Designing a minibinder against a Nocardioides HTH HARE-type domain

The target is an HTH HARE-type domain-containing protein from Nocardioides, possibly just one domain of it: MPMPPPNPTTDGRSDPQTRHEVQQVVRALREEGPAPVTRLEEVLGARFWDDGRFEHAVAVALTEGLVRRGTDGALASS

The starting binder is: SEEELIEEFLREFYPEGFPKYLRRMFREYLDILESGNFSGFEKFRDFFKRPAKYALSDEEFKKFMKIHRKVEKLFEKLKKKQD

Backbone model:
Amino acid sequence: MPMPPPNPTTDGRSDPQTRHEVQQVVRALREEGPAPVTRLEEVLGARFWDDGRFEHAVAVALTEGLVRRGTDGALASS
Amino acid sequence: SEEELIEEFLREFYPEGFPKYLRRMFREYLDILESGNFSGFEKFRDFFKRPAKYALSDEEFKKFMKIHRKVEKLFEKLKKKQD
């Protein structure tokens, strides 16, 4: 059985950083209510995140059904 | 100096899961304060609490708020010096 590689930032199926970032997105939407992505970017300070991390966290949240996109494009916690 | 004090207190969260982006937000906070833009600092101060609230556990947020209060004291000291 091959050992998993040592991983300084990620480990495999889902890394702790990605999980934490997804939790931030979901928690923010639960407390703020439905919001456009630009509002969520402000609330979470997305401009300070490493490039692509916020977009990835939102994408993962949508894929896992934790967050939904409405017809107007606003995001909401499921 | 003020910058050294703030960096010292940010270091107390490191490496315990204080996200890198929150440290960047502290840097901007410091930059706004050093520029003398106190109105911008007040607005950014309130804005910054929200990402910290969502990113941190209750225990971590308590530590964050202790540091935040020290930054607020630094702000008041600098504002008084400007006057």

All structures and outcomes here come from comparing computed predictions, and none is measured.

The first candidate makes the swap Ala55Lys in the binder's third helix. The alanine rests against the target's Gln24, and its backbone hydrogen-bonds to the target's His20. Predicted affinity decreases sharply, and the binder has no reliable placement on the target. A long, charged lysine is probably hard to accommodate where a lone methyl group sat so close to the target.

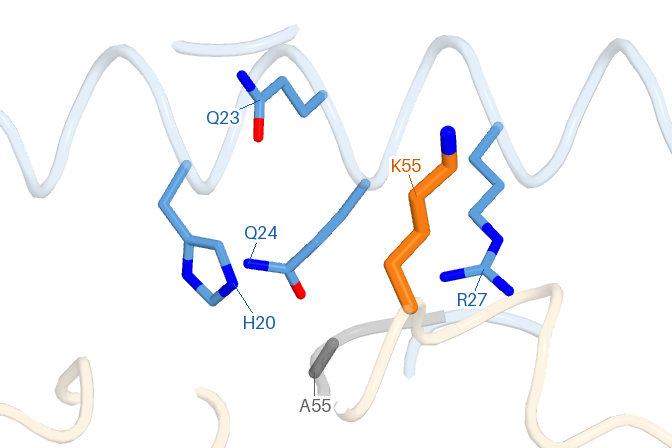
Ala55Lys is overlaid on the earlier pose near His20, Gln24 and Arg27, with the old side chain gray, the new one orange and target residues blue. These views use one predicted model apiece and draw its polar contacts as dashes; a bond that most other predictions lack is treated as absent in the text.

Next comes Phe44Tyr, in the same helix, where the phenylalanine leans on the target's Phe48. The calculation sees little difference, so the starting design stays. The tyrosine makes no consistent contact with the target, which suggests that an aromatic ring here can serve without touching Phe48 directly.

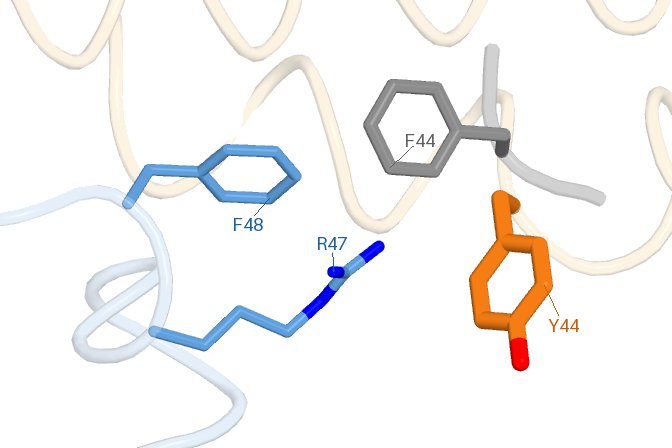
Phe44Tyr is shown beside the target's Arg47 and Phe48.

Glu28Ser and Lys53Phe arrive together. Glu28, in the binder's second helix, forms a salt bridge with the target's Arg47 and touches Phe48, while Lys53, in the third, pairs with the target's Glu31. This candidate scores far below the starting design, and its docking becomes uncertain. Both swaps remove a charge that complemented the target, and either could be responsible.

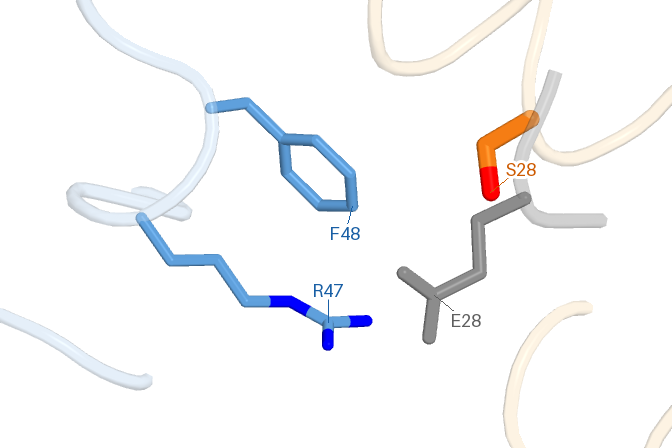
Glu28Ser is drawn with the target's Arg47 and Phe48.

Another candidate combines Lys20Glu with Ala55Glu. Lys20, in the second helix, makes a salt bridge to the target's Asp50, and Ala55 sits by the target's His20 and Gln24. The pair is strongly disfavored by the calculation, with no dependable binding arrangement. Glutamate at position 20 would be expected to repel Asp50, and position 55 again receives a longer side chain, but the two effects cannot be separated.

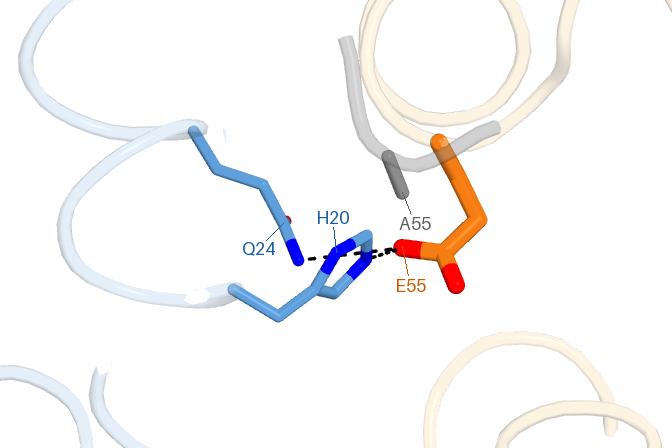
Ala55Glu appears next to the target's His20 and Gln24.

Leu56Ile alters a binder loop residue that only grazes the target's Arg27. Predicted affinity decreases, and the complex is no longer modelled with confidence. So faint a contact does not explain the result. Isoleucine branches closer to the backbone, which may suit the loop's shape less well.

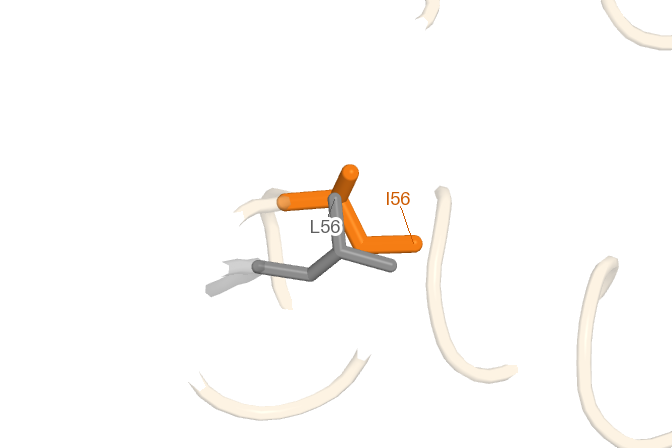
Leu56Ile is shown with no target residue near enough to draw.

The following candidate pairs Phe44Leu with Leu56Met, changing the ring that meets the target's Phe48 and the loop residue beside its Arg27. It scores well below the starting design and finds no clear seat on the target. Both replacements are hydrophobic, so shape may matter at one or both sites.

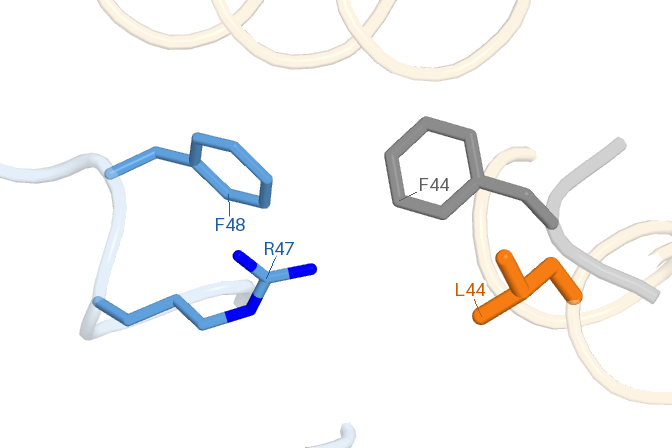
Phe44Leu is drawn alongside the target's Arg47 and Phe48.

Phe47Met and Tyr54Phe both fall in the third helix. Phe47 lies against the target's Glu42. Tyr54 is nestled among the target's Arg27, Ala28, Glu31, Val43 and Leu44, and hydrogen-bonds to Glu32. The calculation disfavors this candidate and leaves its placement in doubt. Phenylalanine lacks the hydroxyl that could bond to Glu32, a plausible cost, though losing the ring at position 47 may also matter.

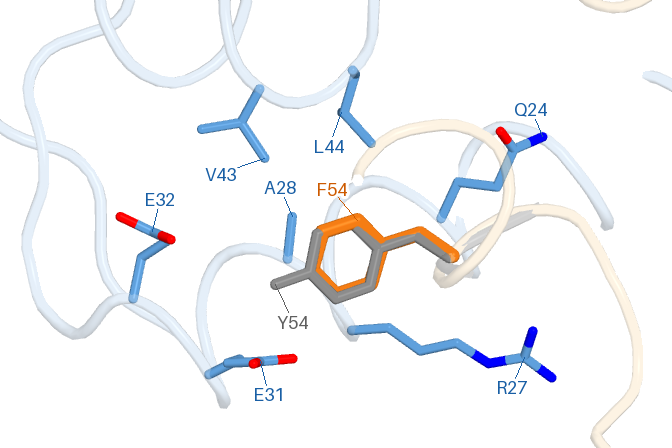
Tyr54Phe is shown among target residues including Arg27, Glu31, Glu32 and Leu44.

Phe44Leu, at the contact with the target's Phe48, is now combined with Leu56Arg, at the loop's light touch on Arg27. Predicted affinity drops steeply, without a trustworthy model of the complex. A new positive charge near Arg27 could be unwelcome, but Phe44Leu is common to both pairings and is also a suspect.

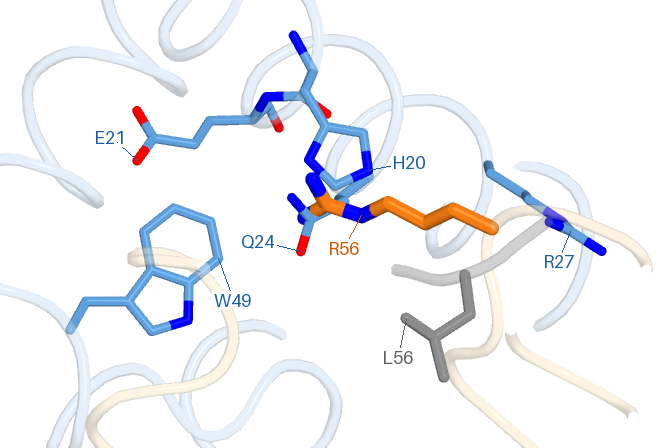
Leu56Arg is overlaid on the earlier pose near the target's His20, Gln24, Arg27 and Trp49.

Tyr29Gln changes a residue in the second helix that has no consistent contact with the target. It scores far above the starting design and becomes the best design so far. The glutamine makes no lasting contact either, but others shift. The binder's Phe47 now lies against the target's Gly45 and Phe48, and the backbone of Leu56 hydrogen-bonds to Arg27, while Glu28 loses its salt bridge to Arg47. Removing the bulky ring may let the binder's helices settle into a better fit.

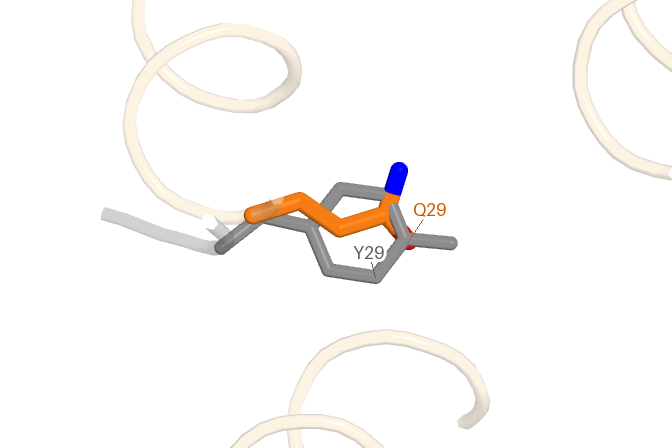
Tyr29Gln is shown with no target residue within drawing range.

With Gln29 in place, the next candidate adds Tyr21Ser and Leu74Arg. Tyr21, in the second helix, hydrogen-bonds to the target's Gln24 and touches Phe48 and Trp49. Leu74, in the fourth helix, has no regular target partner. Predicted affinity increases, and both swaps are carried forward. Ser21 gives up the hydrogen bond but still meets both aromatic residues, the binder's Arg24 gains packing against Phe48, and Arg74 stays off the interface. A smaller residue at position 21 may allow a closer approach, although neither swap is tested alone.

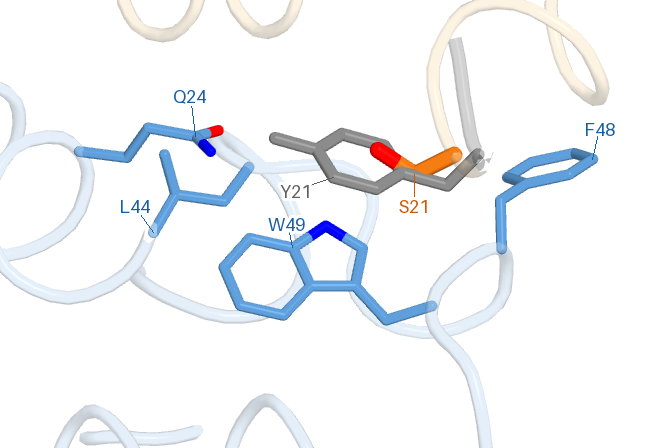
Tyr21Ser is drawn with the target's Gln24, Leu44, Phe48 and Trp49.

Phe44Leu is then tried by itself, replacing the ring that still rests on the target's Phe48. The result scores far below the best design so far. Leucine makes no sustained target contact, and the binder's Phe47 also loses touch with Phe48. Since tyrosine lost the direct contact at little cost earlier, the ring's more important job may be to support its neighbors in the binder. This swap could also account for much of the loss in its earlier pairings.

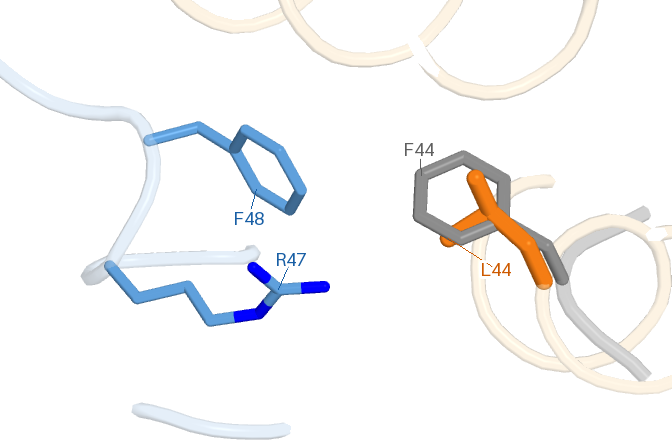
Phe44Leu is shown near the target's Arg47 and Phe48.

Phe9Leu and Glu28Tyr come next. Phe9, in the first helix, has no persistent target contact, and Glu28 now only lies against the target's Phe48. The candidate is disfavored by the calculation. Tyr28 still touches Phe48 and Leu9 remains off the interface, but the binder's Phe47 loses contact with the target's Gly45. Either the added ring or altered packing inside the binder might nudge Phe47 out of place.

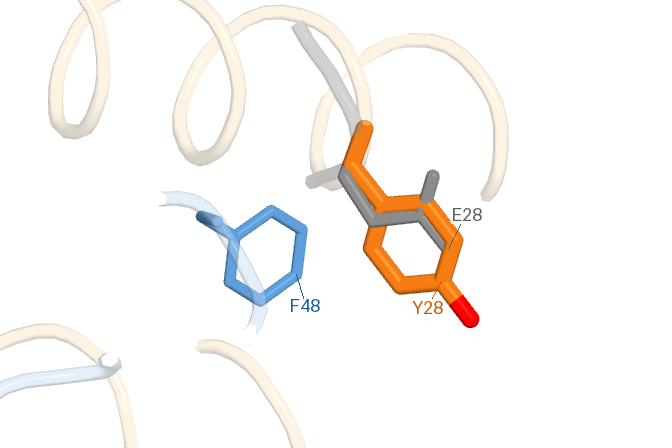
Glu28Tyr appears beside the target's Phe48.

Another candidate carries Glu7Ala and Pro51Ala. Glu7, in the first helix, does not engage the target, whereas Pro51, in the third, sits on the target's Val43 and Leu44. Predicted affinity is essentially unchanged, and neither swap is kept. Ala51 only brushes that hydrophobic pair, and Ala7 gains no partner. The proline's fuller contact seems dispensable, unless the other swap offsets its loss.

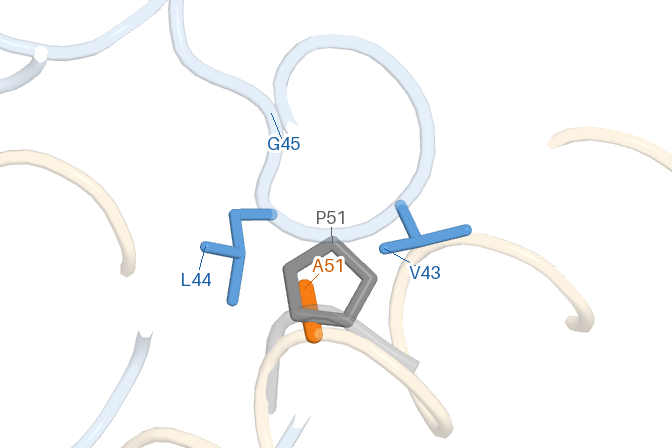
Pro51Ala is drawn with the target's Val43, Leu44 and Gly45.

Pro15Ala and Lys73Arg change residues in the first and fourth helices, neither in steady contact with the target. The calculation favors the pair, making this the best design so far. The new residues also stay off the interface, so contacts offer no explanation. Alanine generally suits a helix better than proline and might steady the fold, but the gain could come from either swap.

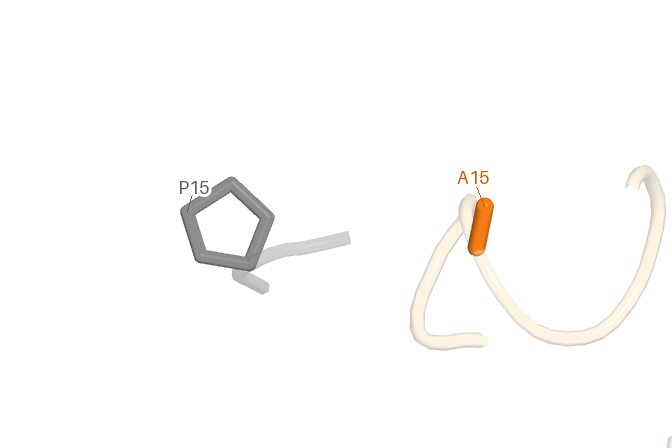
Pro15Ala is shown with the old binder overlaid on the new pose and no target residue close enough to draw.

Arg24Lys and Glu28Met both sit in the second helix. Arg24 lies against the target's Phe48, hydrogen-bonds to its backbone and forms a salt bridge with Asp50, while Glu28 also touches Phe48. This candidate falls far below the best design so far. Met28 keeps its contact, but Lys24 hardly reaches Phe48 or Asp50, and the binder's Met25 comes away from the target's Gly45. Arginine's broad, flat tip can pack and donate hydrogen bonds in several directions, so its loss is the likelier cause, though Met28 may contribute.

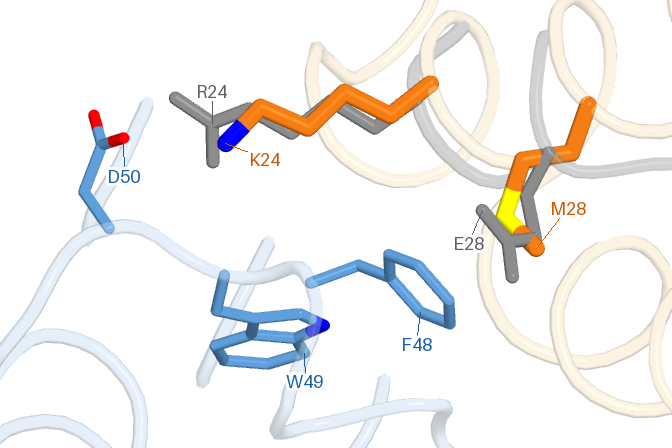
Arg24Lys and Glu28Met are shown with the target's Phe48, Trp49 and Asp50.

Lys53Tyr and Ala55Gly replace the lysine paired with the target's Glu31 and the alanine beside its His20 and Gln24. Predicted affinity decreases greatly, and no convincing docked structure emerges. Tyrosine cannot make the salt bridge, while glycine removes the methyl group and tends to loosen a helix. Either might be to blame. Alanine may suit position 55 by being both compact and helix-friendly.

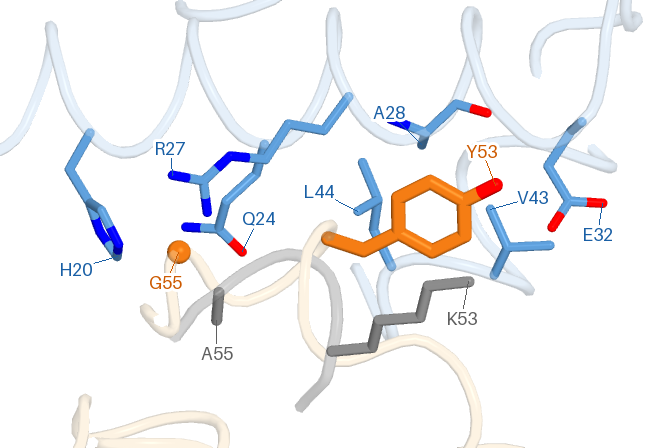
Lys53Tyr and Ala55Gly are overlaid on the earlier pose near target residues including His20, Gln24, Arg27 and Glu32.

Lys20His is combined with Tyr54Trp. Lys20 pairs with the target's Asp50. Tyr54 fills its site by the target's Arg27, Ala28, Glu31, Val43 and Leu44, hydrogen-bonding to Glu32 and, through a backbone bond, to Arg27. The candidate scores below the best design so far. His20 scarcely meets Asp50, and Trp54 keeps most contacts but loses Val43 and the bond to Glu32. The binder's Arg50 also loses a salt bridge with Glu32, and Ala55 parts from Gln24. The larger ring may displace its neighbors, while the mostly neutral histidine is probably a poor substitute for lysine.

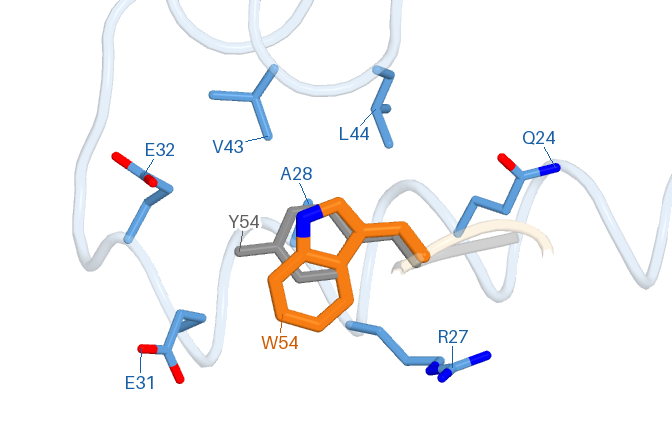
Tyr54Trp is drawn among target residues including Arg27, Ala28, Glu32 and Val43.

The best design overall carries Pro15Ala, Tyr21Ser, Tyr29Gln, Lys73Arg and Leu74Arg. It scores far above the starting design, and its interface is predicted with confidence. Its sequence is: SEEELIEEFLREFYAEGFPKSLRRMFREQLDILESGNFSGFEKFRDFFKRPAKYALSDEEFKKFMKIHRKVERRFEKLKKKQD

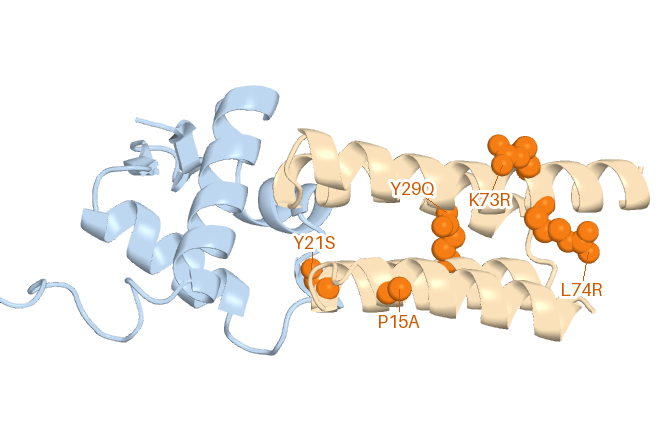
The final complex shows the target in pale blue and the binder in pale orange, with side chains that differ from the start as orange spheres.

The predictions favor a binder that surrounds the target's Phe48, here with Ser21, Arg24, Met25, Glu28, Phe44 and Phe47. Position 44 appears to need an aromatic ring, and position 21 can be small. Arginine at 24 and lysine at 20 complement the target's Asp50. In the third helix, the favored arrangement has Tyr54 packed between the target's Ala28, Val43 and Leu44, Lys53 and Arg50 meeting its Glu31 and Glu32, and a compact Ala55 beside its His20 and Gln24. Much of the support for these choices comes from paired swaps, so individual preferences remain tentative.

The clearest swaps to avoid, by the calculation, are leucine at 44, lysine at 55 and, with a smaller penalty, isoleucine at 56. Candidates that remove the positive charges facing Asp50 or Glu31 also fare poorly. Positions off the interface deserve attention too, since the predictions strongly favor glutamine over tyrosine at 29, where neither holds a contact with the target.